Designing a nanobody against a cupin from Acidobacteriota

The nanobody covers a patch of strands and loops on its target, a cupin from Acidobacteriota, where aromatic and aliphatic side chains lie alongside an arginine and a glutamine. All structures here are computed, and each mutation's effect is inferred from the predicted interface rather than measured.

Target sequence: MKDEQNTNKPEWLESLDAVIAAPEHHKVLLENERVRVLDTRITPGASTPVHTHRWSSVLYILGMSNFVRFDADGNVVFDSRTAQGLPPAGTILWSPPLPAHFVKNVGDGEIRVISVELKD

Starting nanobody: EVQLVESGGGLVQPGGSLRLSCAASGFTIRFNFLAWFRQAPGKEREGVSGIRVGDDSTYYADSVKGRFTISSDNAKNTVYLQMNSLRPEDTAVYYCARTRDYWVSLSAGGYFDYWGKGTLVTVSS

Predicted complex (target, then binder):
Amino acid sequence: MKDEQNTNKPEWLESLDAVIAAPEHHKVLLENERVRVLDTRITPGASTPVHTHRWSSVLYILGMSNFVRFDADGNVVFDSRTAQGLPPAGTILWSPPLPAHFVKNVGDGEIRVISVELKD
Amino acid sequence: EVQLVESGGGLVQPGGSLRLSCAASGFTIRFNFLAWFRQAPGKEREGVSGIRVGDDSTYYADSVKGRFTISSDNAKNTVYLQMNSLRPEDTAVYYCARTRDYWVSLSAGGYFDYWGKGTLVTVSS
Repeated sequence: MKDEQNTNKPEWLESLDAVIAAPEHHKVLLENERVRVLDTRITPGASTPVHTHRWSSVLYILGMSNFVRFDADGNVVFDSRTAQGLPPAGTILWSPPLPAHFVKNVGDGEIRVISVELKD
Repeated sequence: EVQLVESGGGLVQPGGSLRLSCAASGFTIRFNFLAWFRQAPGKEREGVSGIRVGDDSTYYADSVKGRFTISSDNAKNTVYLQMNSLRPEDTAVYYCARTRDYWVSLSAGGYFDYWGKGTLVTVSS
């Protein structure tokens, strides 16, 4: 019997994990029982498949471009063009777990981010 | 424990001004995105303004641009909303909220993980 509906946690489908659902965009650089380190790349004009990130992560920005984040139904969650700029290379950010979403690179540069996912 | 405490609400005439404060405890506001939401009776809660503390990027709903200003004070661990040229349609309970997600918009309120109890702003003649 499954009772994930009673735990207040989102169900994390393995088929939607970033590395499984979006393998062309998420390459594993290192993985052990504590962390998974991803090299994330999205070229200009590309959209990722719908995927999740189940763990919180530390992000190291190698390059940013304007992008749009969509939920699984295609609604816009965030459009970077409405922000007052993009974080420069070398910026370190925190990301909470992300439910099902996809990202389209709407700029003319490559999005490249190293993420250290924290397995807890 | 993480807490956000709003203050500064009250009754004001149209055209008047109020300054709301959101005092944070249990975390440092630096590197967080803090935002004001409001909810009028019978309406859905809506995003008003946000600030990413540290790089000072600011965000405003179209309905408040030019009238409201968000700011922060790291030393007091507090975020402020200066509300000028107030209108009756600004009447609402104003809530302070926080997220650590760098890439979230005011329309994605479900991404905010801590909320204050709110402060009432009434704009009436």

At the start, the binder's CDR3 makes most of the contacts. Its Trp103 rests among nonpolar target residues, including Phe67 and Phe78, its Asp101 forms a salt bridge with target Arg69, and its Ala108 and Tyr111 lie against target Val77. CDR2 meets target Ala83 and Gln84. Each design is compared with the parent sequence, meaning the best one so far, and every mutation is in the binder.

1. Is binding preserved, improved or reduced following p.Val104Leu in CDR3? Reduced, the prediction says. Val104 only grazes target Phe78, and with leucine there the nanobody cannot be placed reliably on the target. The longer side chain may fit poorly, but there are no trustworthy new contacts to confirm that. The starting design remains the parent sequence.

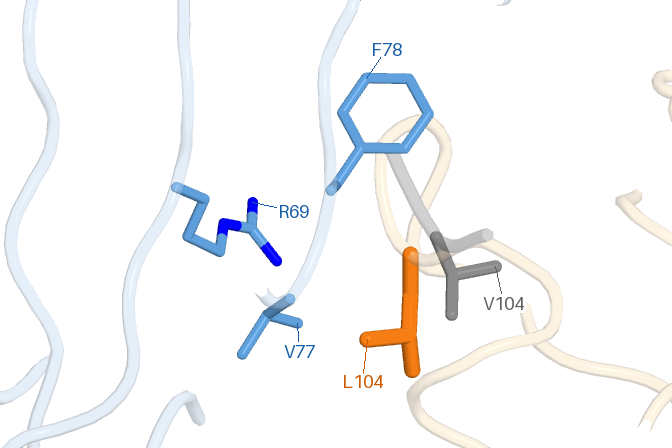
The site of p.Val104Leu, with the old side chain in gray, the new one in orange, and target Arg69, Val77 and Phe78 in blue. Each close-up shows one of several predicted models, with close polar atoms joined by dashes; the text goes by what most predictions agree on, which may be fewer bonds.

2. Would you rate p.Ala108Trp in CDR3 as positive, negative or null for predicted affinity? Negative, most likely. The small methyl group of Ala108 sits against target Val77, whereas the tryptophan variant yields no dependable complex. A bulky indole is plausibly too much for this spot, and alanine stays.

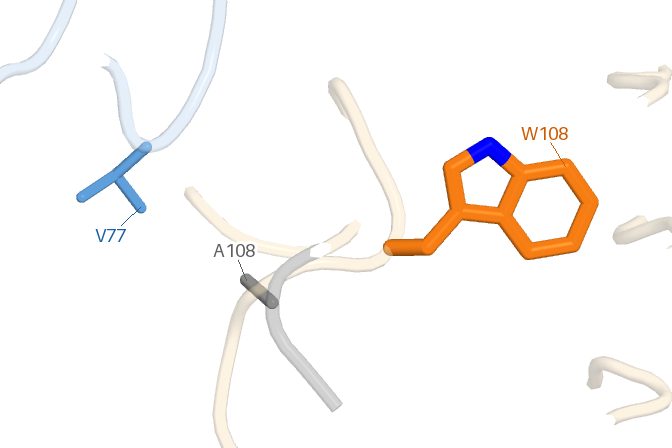
The p.Ala108Trp variant laid onto the parent's pose, beside target Val77.

3. Is this binder improved by p.Asp55Leu in CDR2? It appears so in the model. Asp55 has no lasting contact with the target, but Leu55 reaches target Leu93, suggesting that this greasy surface prefers a hydrocarbon to a carboxylate. The pose also shifts: binder Arg52 and Val104 settle against target Phe78 and Val77, respectively. Meanwhile binder Thr58 loses its backbone hydrogen bond to target Gln84, and binder Tyr59 and Tyr102 leave target Ala83 and Pro87. This design becomes the parent sequence.

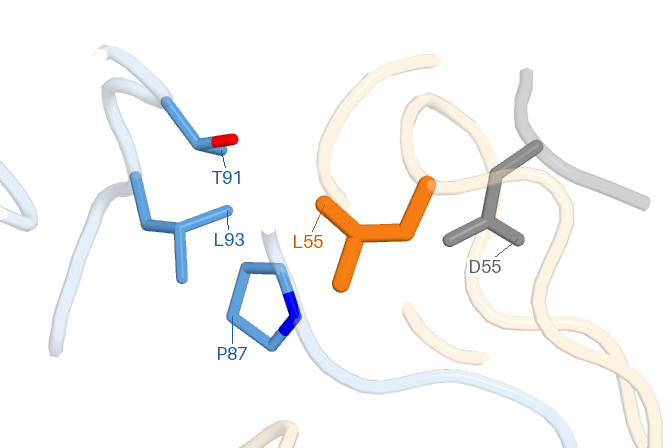
The site of p.Asp55Leu, with target Pro87, Thr91 and Leu93.

4. Would p.Leu55His be a step backward for this binder? Yes, predicted binding worsens. Where leucine presses on target Leu93, histidine only brushes it and target Thr91, probably because a polar ring is a poorer partner for a leucine. Binder Arg52 and Val104 lose their new contacts, although binder Tyr59 and Trp103 pick up target Ala83 and Met64. Leu55 is retained.

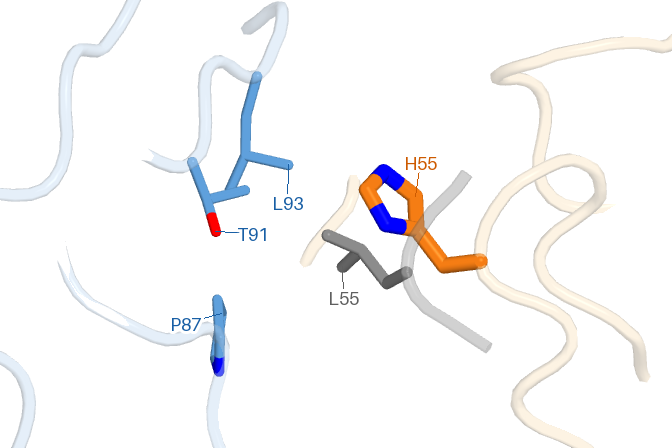
The site of p.Leu55His, with target Pro87, Thr91 and Leu93.

5. What does p.Tyr102Trp in CDR3 do to binding? It is predicted to strengthen it. Both rings lie against target Leu93, but tryptophan also forms a hydrogen bond to the backbone of target Trp94. An indole offers a broad nonpolar face together with an NH donor, a combination that likely explains the gain. Trp102 is carried forward.

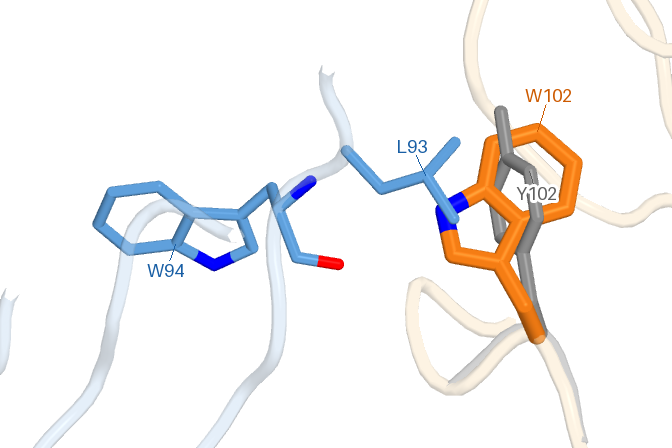
The site of p.Tyr102Trp, with target Leu93 and Trp94.

6. Does the p.Leu55Phe variant weaken or strengthen association with the target? It strengthens the modelled association. Phe55 keeps leucine's contact with target Leu93 and extends to target Leu86 and Pro87, so the larger ring seems to bridge strand and loop. Nearby, binder Thr58 gains hydrogen bonding to target Gln84, including a link between backbones, and binder Tyr59 meets target Thr82. Binder Arg100 slips off target Trp94. Phe55 joins the parent sequence.

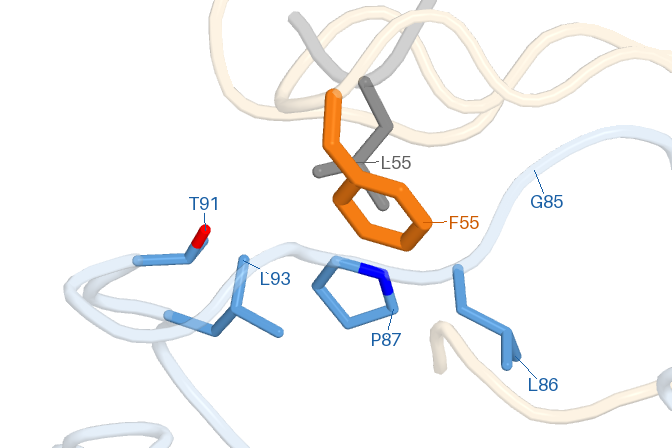
The site of p.Leu55Phe, with target Gly85, Leu86, Pro87, Thr91 and Leu93.

7. Following p.Tyr111Val in CDR3, is binding preserved, improved or reduced? Greatly reduced, by prediction. Tyr111 leans on target Val77, and with valine in its place no reliable binding arrangement emerges. Valine may be too short to reach the target, or the ring may help hold CDR3 in shape, but both ideas are inferences. Tyrosine stays.

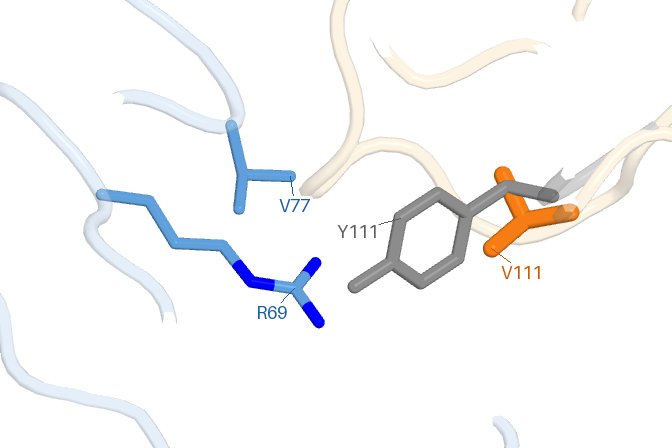
The p.Tyr111Val variant laid onto the parent's pose, with target Arg69 and Val77.

8. Taken together, are p.Thr28Asp in CDR1 and p.Arg100Glu in CDR3 positive, negative or null for predicted affinity? Positive, most likely. Neither threonine nor aspartate at position 28 makes a consistent target contact. Arg100 only skims target Trp94 and Pro96, whereas Glu100 nestles against both. That closer fit may help, as may the more negative overall charge, but neither mutation can be credited separately. Both are carried forward.

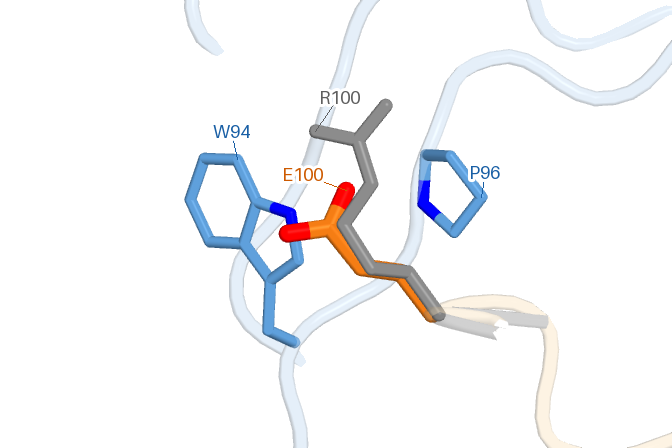
The site of p.Arg100Glu, with target Trp94 and Pro96.

9. Is this binder improved by p.Trp103Phe in CDR3? It appears not; predicted binding hardly changes. Phenylalanine keeps tryptophan's contacts with target Phe67, Phe78 and Pro87 and its backbone hydrogen bond to target Arg69, and it adds target Leu93. Binder Thr58 gains a hydrogen bond to target Gln84 and binder Tyr114 meets target Lys2, to no evident benefit. Either aromatic side chain seems to serve, and the parent sequence keeps Trp103.

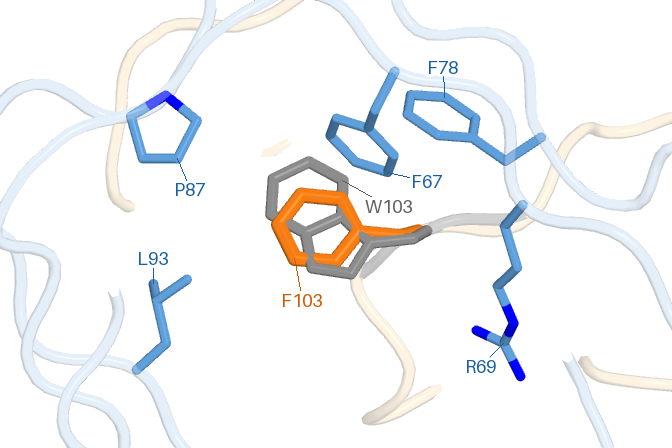
The site of p.Trp103Phe, with target Phe67, Arg69, Phe78, Pro87 and Leu93.

10. Would p.Arg52Asn in CDR2 with p.Ala108Ser in CDR3 be a step backward? Yes, computed binding worsens sharply. Ala108 by now only brushes target Val77, and Ser108 adds a hydrogen bond to that residue's backbone. Asn52, however, gives up arginine's contact with target Phe78. Binder Ser57 loses its hydrogen bond to the backbone of target Gln84, and binder Tyr59 moves from target Thr82 to Phe78 and Ala83. This design alone cannot apportion the loss, and neither mutation is kept.

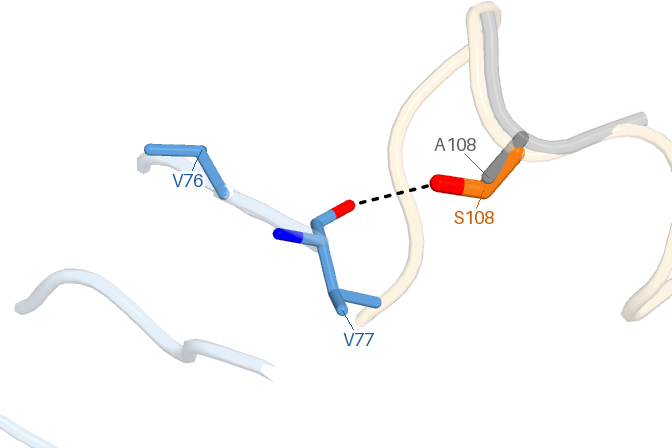
The site of p.Ala108Ser, with target Val76 and Val77.

11. What does p.Val53Thr in CDR2 do to binding? Nothing notable; it is expected to hold steady. Neither residue engages the target consistently, and threonine has nearly the shape of valine, which may be why the added hydroxyl is tolerated. The parent sequence is unchanged.

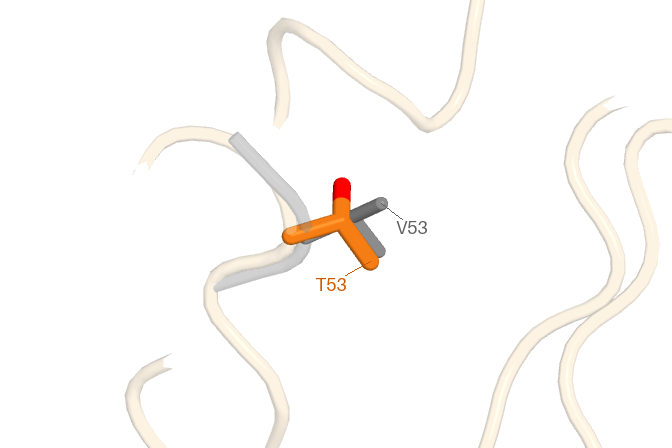
The site of p.Val53Thr, with no target residue near enough to be drawn.

12. Does p.Arg52Asn on its own weaken or strengthen the association? It weakens it greatly in the prediction. Arginine's long chain and flat guanidinium group suit an aromatic partner such as target Phe78, and the shorter asparagine loses that contact. Again binder Ser57 loses its bond to target Gln84 and binder Tyr59 trades target Thr82 for Ala83, while binder Phe55 leaves target Leu86. Arg52 may therefore help seat the rest of CDR2, and it stays. This mutation suffices for a large loss without p.Ala108Ser.

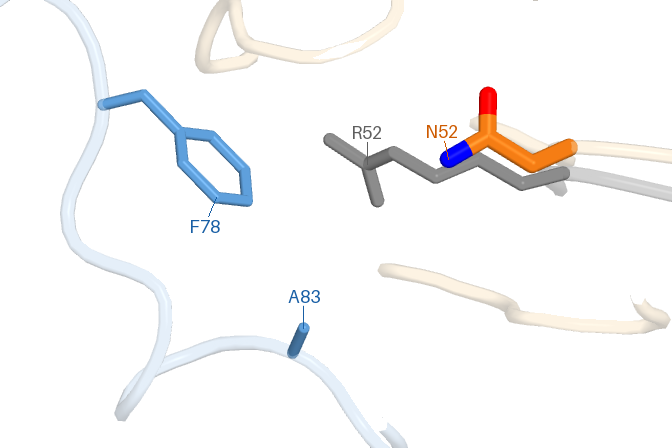
The site of p.Arg52Asn, with target Phe78 and Ala83.

13. Is binding preserved, improved or reduced when p.Val53Thr and p.Trp103Phe are combined? Roughly preserved, as modelled. Position 53 still has no stable target partner, and Phe103 again keeps tryptophan's contacts while adding target Leu93. Mutations that are neutral separately prove neutral together here, and neither is adopted.

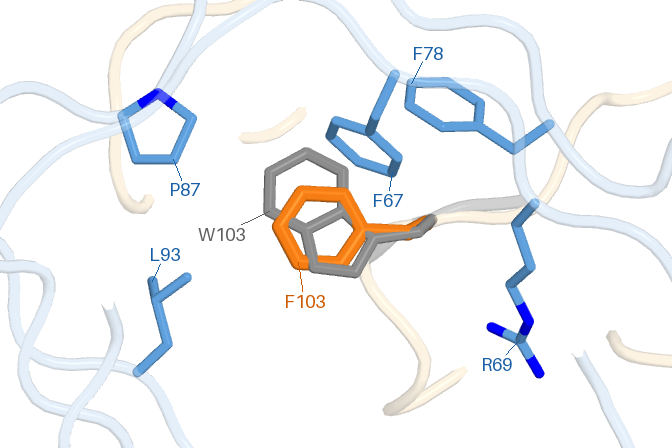
The site of p.Trp103Phe in the combined design, with target Phe67, Arg69, Phe78, Pro87 and Leu93.

14. In the present parent sequence, does p.Val104Leu rate as positive, negative or null for predicted affinity? Negative, most likely. Val104 now sits against target Val77, while Leu104 makes only glancing contact with target Val77 and Phe78. Together with the first design, this suggests that valine's compact shape matters more than extra nonpolar bulk. Valine is retained.

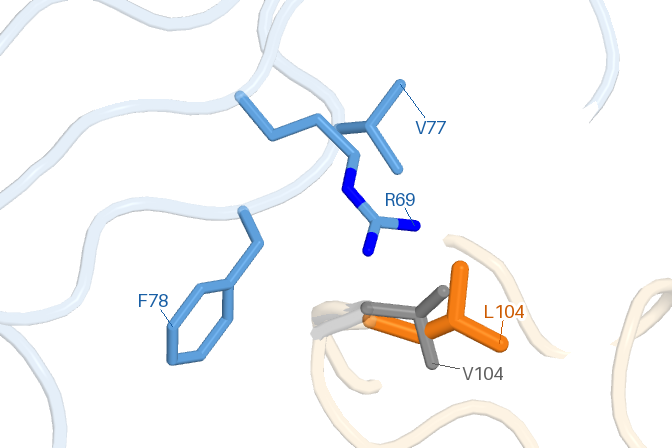
The site of p.Val104Leu, with target Arg69, Val77 and Phe78.

15. Is this binder improved by p.Phe55Val in CDR2? It appears not; predicted binding becomes far worse. Valine keeps target Pro87 but loses target Leu86 and Leu93. The backbone link between binder Thr58 and target Gln84 goes too, as does the contact of binder Tyr59 with target Thr82. Being nonpolar is apparently not enough without the reach to span this patch, so Phe55 stays.

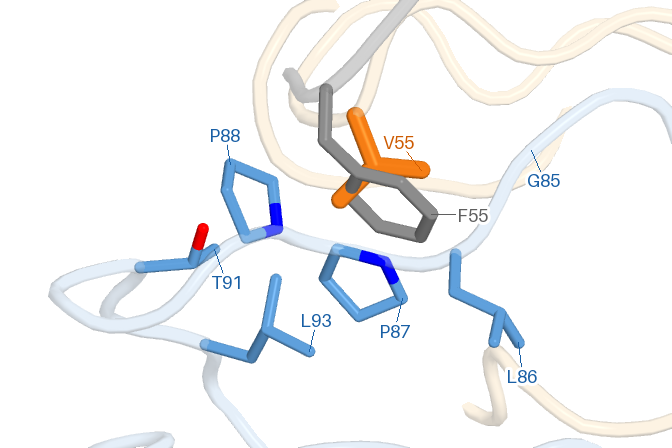
The site of p.Phe55Val, with target Gly85, Leu86, Pro87, Pro88, Thr91 and Leu93.

The best design overall is the eighth, which differs from the start by p.Thr28Asp, p.Asp55Phe, p.Arg100Glu and p.Tyr102Trp. It is predicted to bind far better than the starting nanobody, and its interface is modelled with confidence.

Final sequence: EVQLVESGGGLVQPGGSLRLSCAASGFDIRFNFLAWFRQAPGKEREGVSGIRVGFDSTYYADSVKGRFTISSDNAKNTVYLQMNSLRPEDTAVYYCARTEDWWVSLSAGGYFDYWGKGTLVTVSS

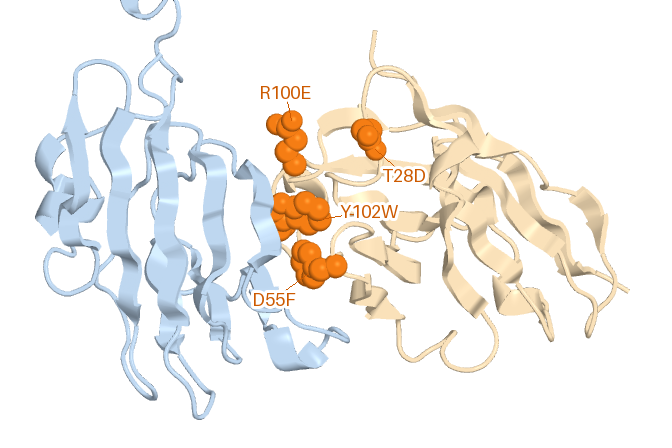
The whole final complex, with the target in pale blue, the binder in pale orange and the side chains that differ from the start as orange spheres.

Against this target, the predictions favor aromatic side chains on the nonpolar surface, bordered by hydrogen bonds to the target's backbone. In the binder's CDR2, position 55 does best with a large nonpolar residue, phenylalanine, spanning target Leu86, Pro87 and Leu93. Position 52 favors arginine against target Phe78, while binder Ser57 and Thr58 bond to the backbone of target Gln84.

In CDR3, the predictions favor tryptophan at 102 for target Leu93 and the Trp94 backbone, either tryptophan or phenylalanine at 103 for target Phe67, Phe78 and Pro87, and compact Val104 and aromatic Tyr111 around target Val77. Binder Asp101 pairs with target Arg69 and binder Ser105 bonds to the backbone of target Val77, though neither is varied. Binder Glu100, against target Trp94 and Pro96, is supported only in combination with binder Asp28. The changes they warn against are a small or polar residue at 55, shorter side chains at 52 or 111, leucine at 104 and tryptophan at 108.